# Designing an antibody Fv against a DUF1830 protein

The target was a DUF1830 domain-containing protein from Mastigocoleus.

Target sequence: MTQKFQAGQIVYLQEGDTRLYAEVIQVVASRQLCWVRPLFLEVKSGDEEPQITGLQEAFDLLWSISLFYPALDVEVINSICQISQEGSKSEMTPSICKQKLNEFIHRVWQSQKNANLSDEK

Starting Fv, with heavy (H:) and light (L:) chains each numbered sequentially: VH: QVQLQESGPGLVKPSETLSLTCAVSGYSISSGYIWGWIRQPPGKGLEWIGSIYQNGYTNYNPSLKSRVTISVDTSKNQFSLKLSSVTAADTAVYYCAGGENLDSLSSNWGQGTLVTVSS VL: QSVLTQPPSVSAAPGQKVTISCSGSSSNVGIYFDSWYQQLPGTAPKLLIYDDNKRPSGIPDRFSGSKSGTSATLGITGLQTGDEADYYCGTWDSFLHMVFGGGTKLEIK

Predicted complex (target, then binder):
């Protein structure tokens, strides 16, 4: 019985210069899958300050637990606070948030899909 | 054992809102991870409408998303479906379903209720 | 349109064995937790197989499930006239959408 994460834990998945931070809703240990709820995307290019995109009304994902790493509280606290403040005066619509998340997912999916599908047997 | 029972009007007029309730007995709805609605048009296959999850989050079939609302009333141990702006294409048997975790949503189904959309 | 493809019908004699196939067609979405349902005429679907190959309590072992890649198979041995029903495969995708196959009608002759 190998439980990598706990419900409520914040995790991240990285592709290129972008991290998806998400909350774990449930771990499905028998299948090594993780049900996550996206919180925000962080883009950090070189020495520039990270760009944060909140994903408050985006959709949940059911993906391999091996794609995720634990997030430290210091990594996420300021970003969550910033998103909450911007949410009360938000210029981001739900459709824009979903589009940005979909673009990230497509990059991840393309880089992973053949390896993951061939190993599931 | 866990039992689910659909209730609501069997006839709905076009452009109105279809509203159904699923009563859950033998199990506390707040202890379950996922509760959902599935429909089946006469003579056709099963179509997932949407689900409501632990923490109150909802996920809906993209083809229906703008018209669907699923909600929970924990005090009555019930969850509900509202489908707005119905047409004849929404005529179907509607089933509620649920489970304790993600891999068991489909283990507990209601008996189904036919809803006809007709003027 | 269903992302899971099933034959529309199969037929067999009592006592024989039948298999029903279910093939995934999605190129960009993972498909997990294959399940199989029996729907007798006029009744709600009943879970036969979950988690690819597991049987709920009360389902006899003449019902079996298997998975290879994005394809799944329901096997039924010792066919009885009471097995005449519609059979659906189902799964969860990477976006937590529940997805069903189009169904297979089993006729017992």
């Amino acid at each position: 019985m190998t439980q990598k994460f706990q419900a409520g834990q914040i995790v991240y998945l990285q592709e290129g210069d972008t991290r998806l931070y998400a909350e774990v809703i449930q771990v499905v240990a028998s299948r090594q899958l993780c049900w996550v709820r996206p919180l925000f995307l962080e883009v950090k290019s070189g020495d520039e300050e990270p760009q944060i995109t909140g994903l408050q009304e985006a959709f949940d994902l059911l993906w391999s637990i091996s794609l995720f790493y634990p997030a430290l509280d210091v990594e996420v606290i300021n970003s969550i606070c910033q998103i909450s403040q911007e949410g009360s005066k938000s210029e981001m619509t739900p459709s824009i948030c979903k589009q940005k998340l979909n673009e990230f997912i497509h990059r991840v999916w393309q880089s992973q899909k053949n390896a993951n599908l061939s190993d599931e047997k | 054992q866990v039992q689910l029972q659909e209730s609501g009007p069997g006839l709905v007029k076009p452009s109105e809102t279809l509203s159904l309730t699923c009563a859950v007995s033998g199990y506390s709805i707040s202890s379950g991870y996922i509760w959902g609605w599935i429909r089946q048009p006469p003579g056709k296959g099963l179509e997932w409408i949407g689900s409501i999850y632990q923490n109150g989050y909802t996920n809906y079939n993209p083809s229906l998303k703008s018209r669907v609302t699923i909600s929970v009333d924990t005090s009555k141990n019930q969850f509900s479906l509202k489908l707005s702006s119905v047409t004849a294409a929404d005529t179907a048997v509607y089933y509620c379903a649920g489970g304790e975790n993600l891999d068991s949503l489909s283990s507990n189904w209601g008996q189904g209720t036919l809803v006809t959309v007709s003027s | 349109q269903s992302v899971l493809t099933q034959p529309p019908s199969v037929s067999a004699a009592p006592g024989q064995k039948v298999t029903i196939s279910c093939s995934g067609s999605s190129s960009n979405v993972g498909i997990y937790f294959d399940s199989w349902y029996q729907q007798l005429p006029g009744t709600a679907p009943k879970l036969l197989i979950y988690d690819d190959n597991k049987r709920p309590s009360g389902i006899p072992d003449r019902f079996s499930g298997s998975k290879s890649g994005t394809s799944a198979t329901l096997g039924i041995t010792g066919l009885q006239t009471g097995d005449e029903a519609d059979y659906y495969c189902g799964t969860w995708d990477s976006f937590l959408h529940m997805v069903f196959g189009g169904g297979t009608k089993l006729e017992i002759k």

All structures and binding effects described here came from computation, and none from experiment.

## CDR-L1 and the face around target Trp35

Round 1 made the substitution L:Asn28Tyr in CDR-L1, which ranked far higher than the starting design and became the baseline. The asparagine had rested against Trp109, in a target helix, whereas the tyrosine only grazed it. Neighbouring L:Val29 now met Trp109, H:Tyr33 gained a hydrogen bond to target Gln26, and H:Tyr57 moved from target Arg37 to Trp35, while L:Phe33 lost target Val28 and Leu62. The tyrosine's own contact did not explain so large a gain, which may have come from this wider resettling.

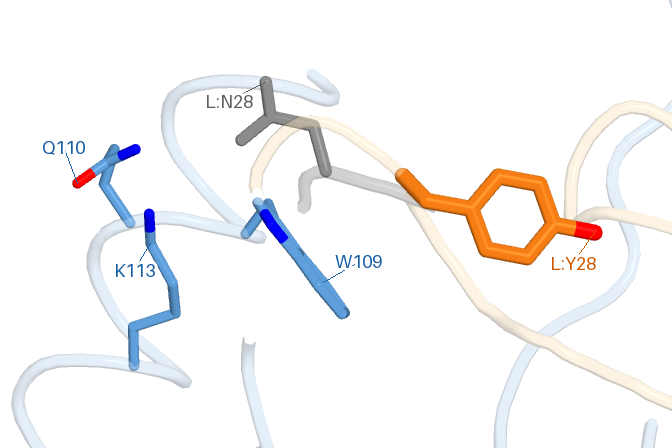
L:Asn28Tyr near target Trp109, Gln110 and Lys113, with the old side chain in gray, the new one in orange and target residues in blue. Each close-up shows one of several predicted models, with close polar atoms joined by dashes; the description keeps to bonds found in a majority of the models.

Round 2 combined H:Asn59Phe, L:Trp92Met and L:Leu96Val, and the modelled interface improved, so all three were carried forward. In CDR-H2, an asparagine with no stable contact gave way to a phenylalanine lying against target Trp35. In CDR-L3, L:Met92 brushed target Leu62, which the tryptophan had not steadily reached, and the smaller L:Val96 kept Trp35 and Asp60 but let go of Leu62.

The pose shifted as well. H:Tyr53 picked up target Ile25 and replaced H:Tyr33 as the hydrogen-bond partner of Gln26, while H:Tyr57 left Trp35 and the Asp60 backbone to bond with Glu23. Covering a tryptophan with an aromatic ring was a plausible source of the gain, but no substitution was tested alone.

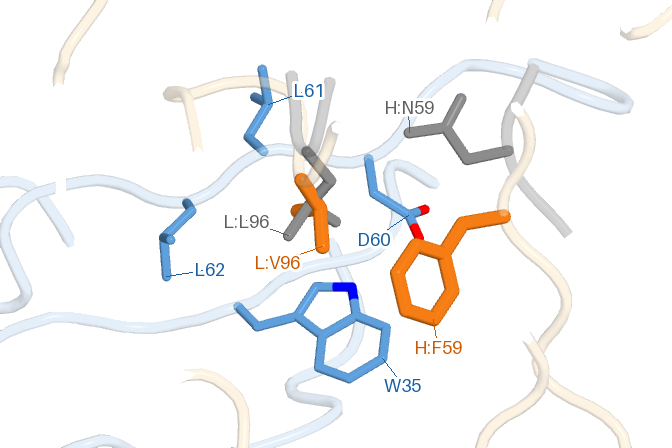
L:Leu96Val and H:Asn59Phe with target Trp35, Asp60, Leu61 and Leu62.

In round 3, L:Ser27Met ranked level with the baseline and was not kept. The serine in CDR-L1 had been just within reach of target Trp109, and the methionine found no lasting partner. This suggested a peripheral position where a longer nonpolar side chain had little to bury itself against.

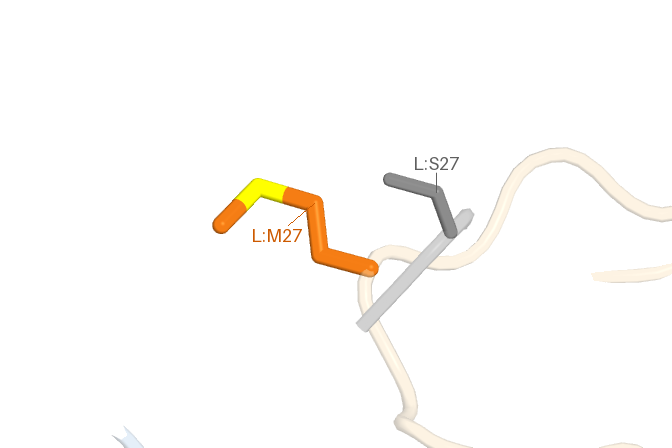
L:Ser27Met, with the old binder overlaid on the new pose and no target residue near enough to draw.

Round 4 brought H:Leu102Tyr, L:Tyr32Arg and L:Val96Ile, a set predicted to destabilize the complex greatly, and the baseline stood. The Fv adopted a different pose. The CDR-H3 leucine had lain on target Trp35 and Leu62; its replacement instead met Val28 and Gln26, hydrogen bonding to the latter. L:Arg32 gave up the tyrosine's contacts with target Leu33 and Leu62 and made no stable ones of its own. L:Ile96 kept Trp35 but traded Asp60 for Leu61 and Leu62. Putting a charge where a ring had covered leucines was a likely cost, though the other substitutions could have contributed.

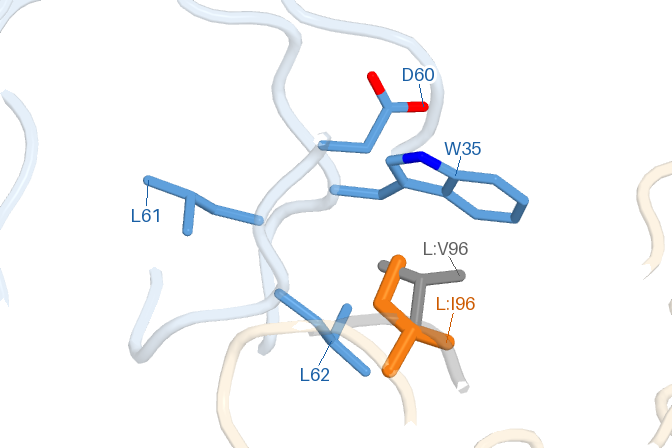
L:Val96Ile among target Trp35, Asp60, Leu61 and Leu62.

## The Trp109 helix and CDR-H2

L:Tyr28Ile, in round 5, was neither superior nor inferior by the score, and the tyrosine stayed. By this stage L:Tyr28 lay properly against target Trp109, and isoleucine did the same. A branched aliphatic side chain apparently served as well as a ring here.

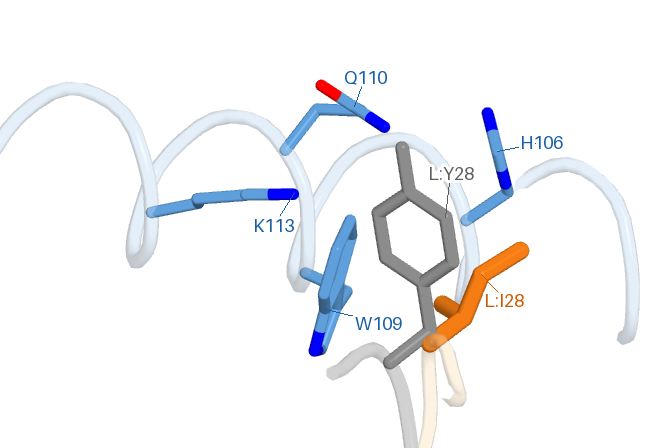
L:Tyr28Ile beside target His106, Trp109, Gln110 and Lys113.

The modelled interface held steady in round 6 with H:Tyr53Met, which was not adopted. Methionine preserved the tyrosine's packing against target Ile25 and Trp35 but lost Gln26, hydrogen bond included. H:Tyr57 exchanged its bond to Glu23 for one to Asp60 and settled against Trp35 and Arg37, while the H:Thr58 backbone lost its bond to Arg37. Either the Gln26 bond was worth little or the rearrangement made up for it.

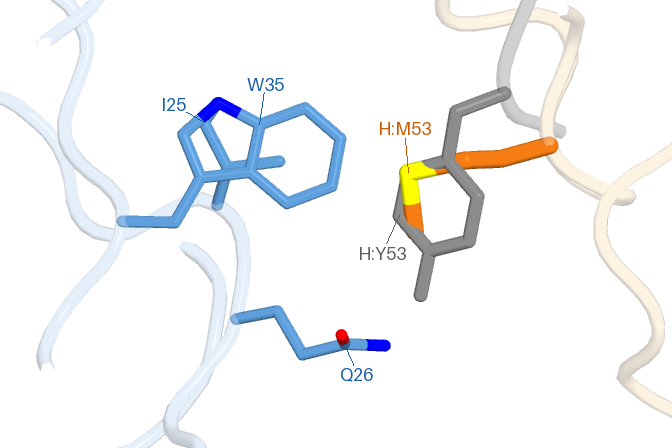
H:Tyr53Met against target Ile25, Gln26 and Trp35.

Round 7 tried L:Tyr28Phe, which ranked about the same and left the baseline unchanged. Phenylalanine retained target Trp109, added a backbone hydrogen bond to it and reached His106; elsewhere, H:Tyr57 came to rest on target Glu23. These additions brought no clear advantage. Together with the isoleucine result, this implied that position 28 accepted various bulky, largely nonpolar side chains and did not need the hydroxyl.

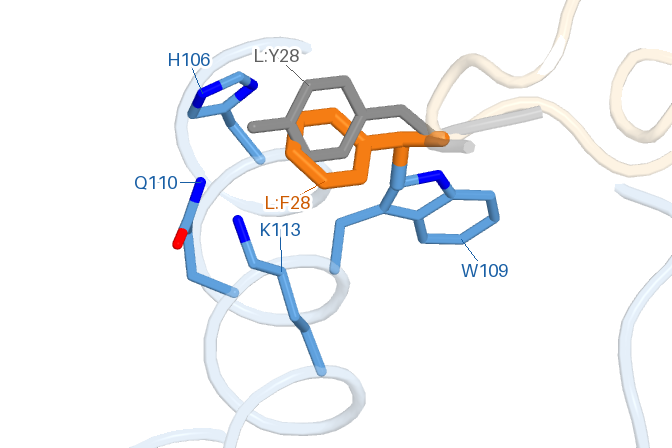
L:Tyr28Phe alongside target His106, Trp109, Gln110 and Lys113.

With H:Tyr53Glu, H:Tyr57Val and L:Asp51Arg in round 8, the modelled interface deteriorated sharply, and the set was dropped. H:Glu53 stayed on target Trp35 and formed a salt bridge with Arg37, but lost Ile25 and Gln26. H:Val57 touched Arg37 in place of Glu23 and Ile25, and the H:Thr58 backbone bond to Arg37 disappeared.

In CDR-L2, the charge reversal removed the salt bridge from L:Asp51 to target Arg31, leaving an arginine that only skimmed Ser30 and Arg31. Framework L:Lys67 also came near Arg31. Crowded positive charge and the uncovering of Ile25 were both plausible penalties, and the new salt bridge evidently did not offset the losses.

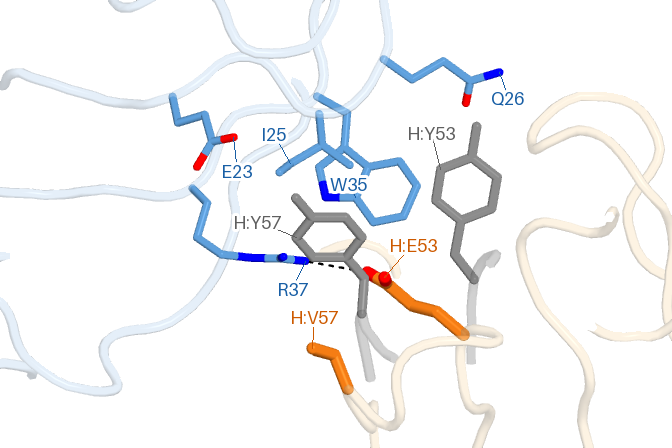
H:Tyr53Glu and H:Tyr57Val with target Glu23, Ile25, Gln26, Trp35 and Arg37.

## CDR-L3, CDR-L1 and the strand around target Leu62

Round 9 tested L:Asp93Ala, which was far inferior by the score and was discarded. The CDR-L3 aspartate had made only glancing contact with target Leu62, yet without it no reliable pose was predicted. So marginal a contact could not account for this. The aspartate may have helped shape the loop whose next residues met the target.

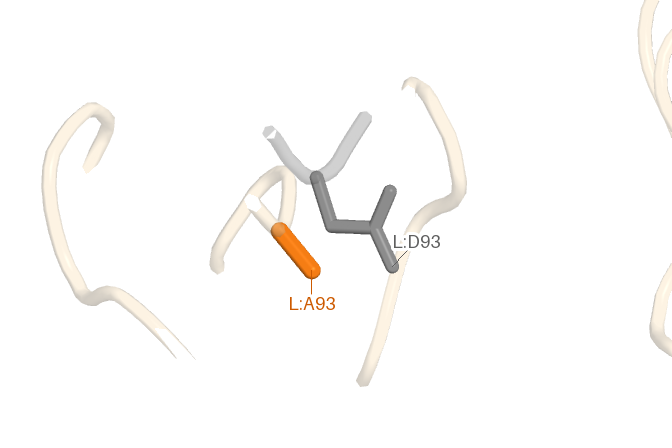
L:Asp93Ala, with no target residue close enough to be shown.

L:Ser94Leu, in round 10, was predicted to stabilize the complex and became the new baseline. The serine had formed a backbone-to-backbone hydrogen bond with target Leu62. Leucine kept that bond and extended its side chain onto target Trp63 and Trp109. L:Ile31 also gained Trp109, and L:Tyr32 formed a hydrogen bond to the Leu62 backbone. The likely benefit was nonpolar burial against the tryptophans, added at a position already anchored by its main chain.

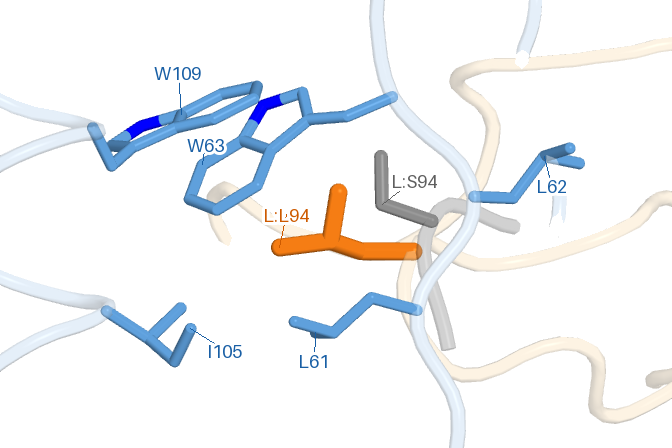
L:Ser94Leu among target Leu61, Leu62, Trp63, Ile105 and Trp109.

Round 11 joined H:Asp103Glu, L:Tyr28Ile and L:Tyr32Leu; the variant ranked lower and was set aside. In CDR-H3, the aspartate had hardly reached target Ser30, whereas the longer glutamate hydrogen bonded to it and met Val28. L:Ile28 kept Trp109 but lacked the bond to His106 that the tyrosine made in this baseline. L:Leu32 still covered target Leu33 and Leu62, but the bond to the Leu62 backbone gave way to one from its own backbone to Arg31.

L:Ile31 also lost Trp109, and L:Leu94 lost both Trp63 and Trp109. Since L:Tyr28Ile had been neutral on the earlier baseline, position 32 was a reasonable suspect, although this round could not separate the effects.

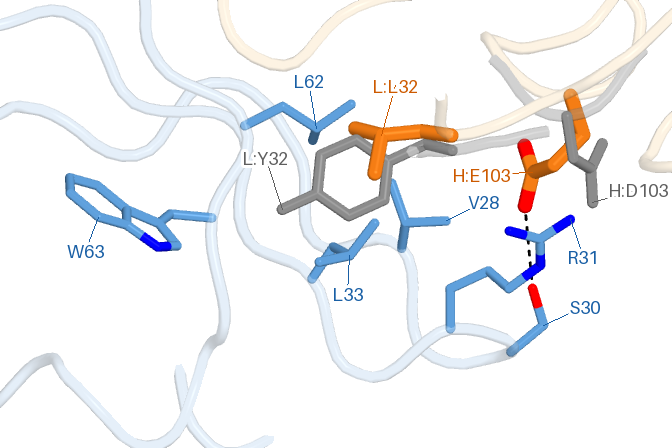
L:Tyr32Leu and H:Asp103Glu with target Val28, Ser30, Arg31, Leu33, Leu62 and Trp63.

In round 12, L:Ile31Met, L:Asp52Trp and L:Asp93Met together ranked far lower, and none was retained. L:Met31 lost the isoleucine's hold on target Trp109, L:Trp52 lay against Arg31 where the aspartate had formed a salt bridge, and L:Met93 lost the faint contact with Leu62. L:Tyr28 and L:Leu94 also came off Trp109, though L:Val29 moved onto it, and H:Tyr53 no longer packed against Gln26. Given round 9, removing L:Asp93 might have been damaging enough by itself, so the cost of the lost salt bridge remained uncertain.

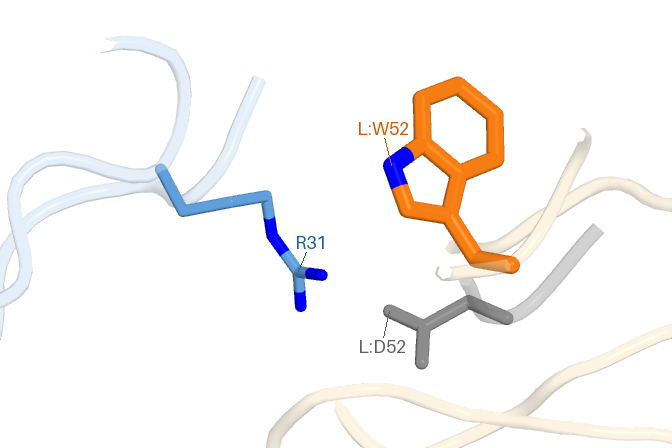
L:Asp52Trp next to target Arg31.

The modelled interface deteriorated with L:Phe95Met in round 13, so the phenylalanine remained. Its ring had spanned target Phe59 and Leu61, while methionine reached only Phe59, and adjacent L:Leu94 slipped off Trp109. A broad, rigid ring seemed to fill this site better than a flexible chain, and perhaps steadied its neighbour.

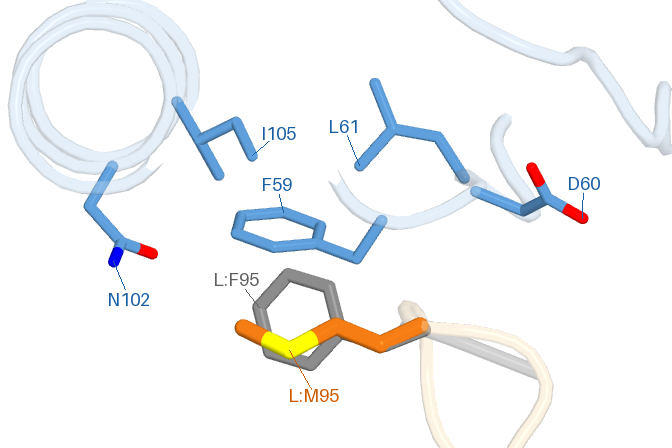
L:Phe95Met near target Phe59, Asp60, Leu61, Asn102 and Ile105.

Round 14 made L:Tyr32Met, which was inferior by the score and was not taken up. Like leucine before it, methionine preserved the packing against target Leu33 and Leu62 and bonded through its backbone to Arg31, but lost the hydrogen bond to the Leu62 backbone. L:Ile31 again lost Trp109. This single substitution suggested that nonpolar bulk alone was insufficient and that the tyrosine's ring and hydroxyl helped position CDR-L1.

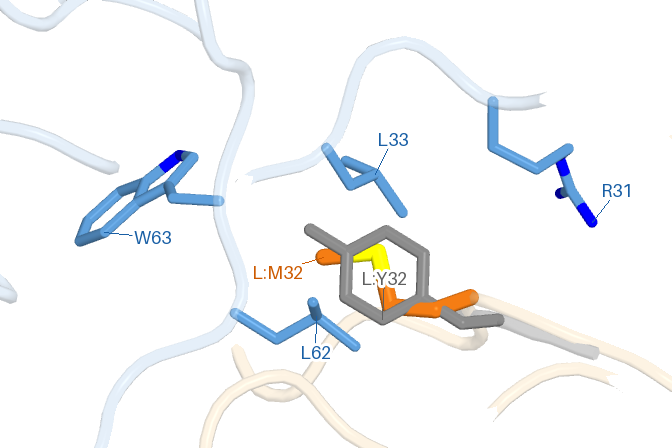
L:Tyr32Met with target Arg31, Leu33, Leu62 and Trp63.

## The whole interface

The best design was the baseline from round 10, carrying H:Asn59Phe, L:Asn28Tyr, L:Trp92Met, L:Ser94Leu and L:Leu96Val. It ranked far higher than the start, and its interface was predicted with confidence.

Final Fv: VH: QVQLQESGPGLVKPSETLSLTCAVSGYSISSGYIWGWIRQPPGKGLEWIGSIYQNGYTFYNPSLKSRVTISVDTSKNQFSLKLSSVTAADTAVYYCAGGENLDSLSSNWGQGTLVTVSS VL: QSVLTQPPSVSAAPGQKVTISCSGSSSYVGIYFDSWYQQLPGTAPKLLIYDDNKRPSGIPDRFSGSKSGTSATLGITGLQTGDEADYYCGTMDLFVHMVFGGGTKLEIK

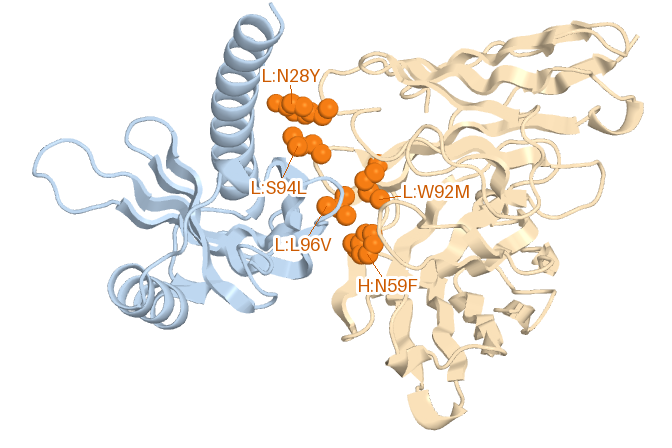
The final complex, with the target in pale blue, the binder in pale orange and side chains that differ from the start as orange spheres.

The predictions favored nonpolar coverage of the target's Trp35, Leu62 and Trp109, supported by hydrogen bonds to the Leu62 backbone. The clearest preferences lay in the light chain: tyrosine at L:32 over target Leu33 and Leu62, leucine at L:94 against Trp63 and Trp109, and phenylalanine at L:95 across Phe59 and Leu61. Beside Trp109, L:28 accepted tyrosine, phenylalanine or isoleucine. Target Trp35 was covered by H:Phe59, H:Leu102, L:Val96 and H:Tyr53, the last replaceable by methionine.

The predictions also favored keeping L:Asp93 despite its minimal contact. Less certainly, because the evidence came from combined substitutions, they favored L:Asp51 and L:Asp52 opposite target Arg31 and argued against charges at L:32 or H:53. They disfavored trading the rings at L:32 and L:95 for aliphatic chains, and did not reward new polar contacts that came at the expense of established packing.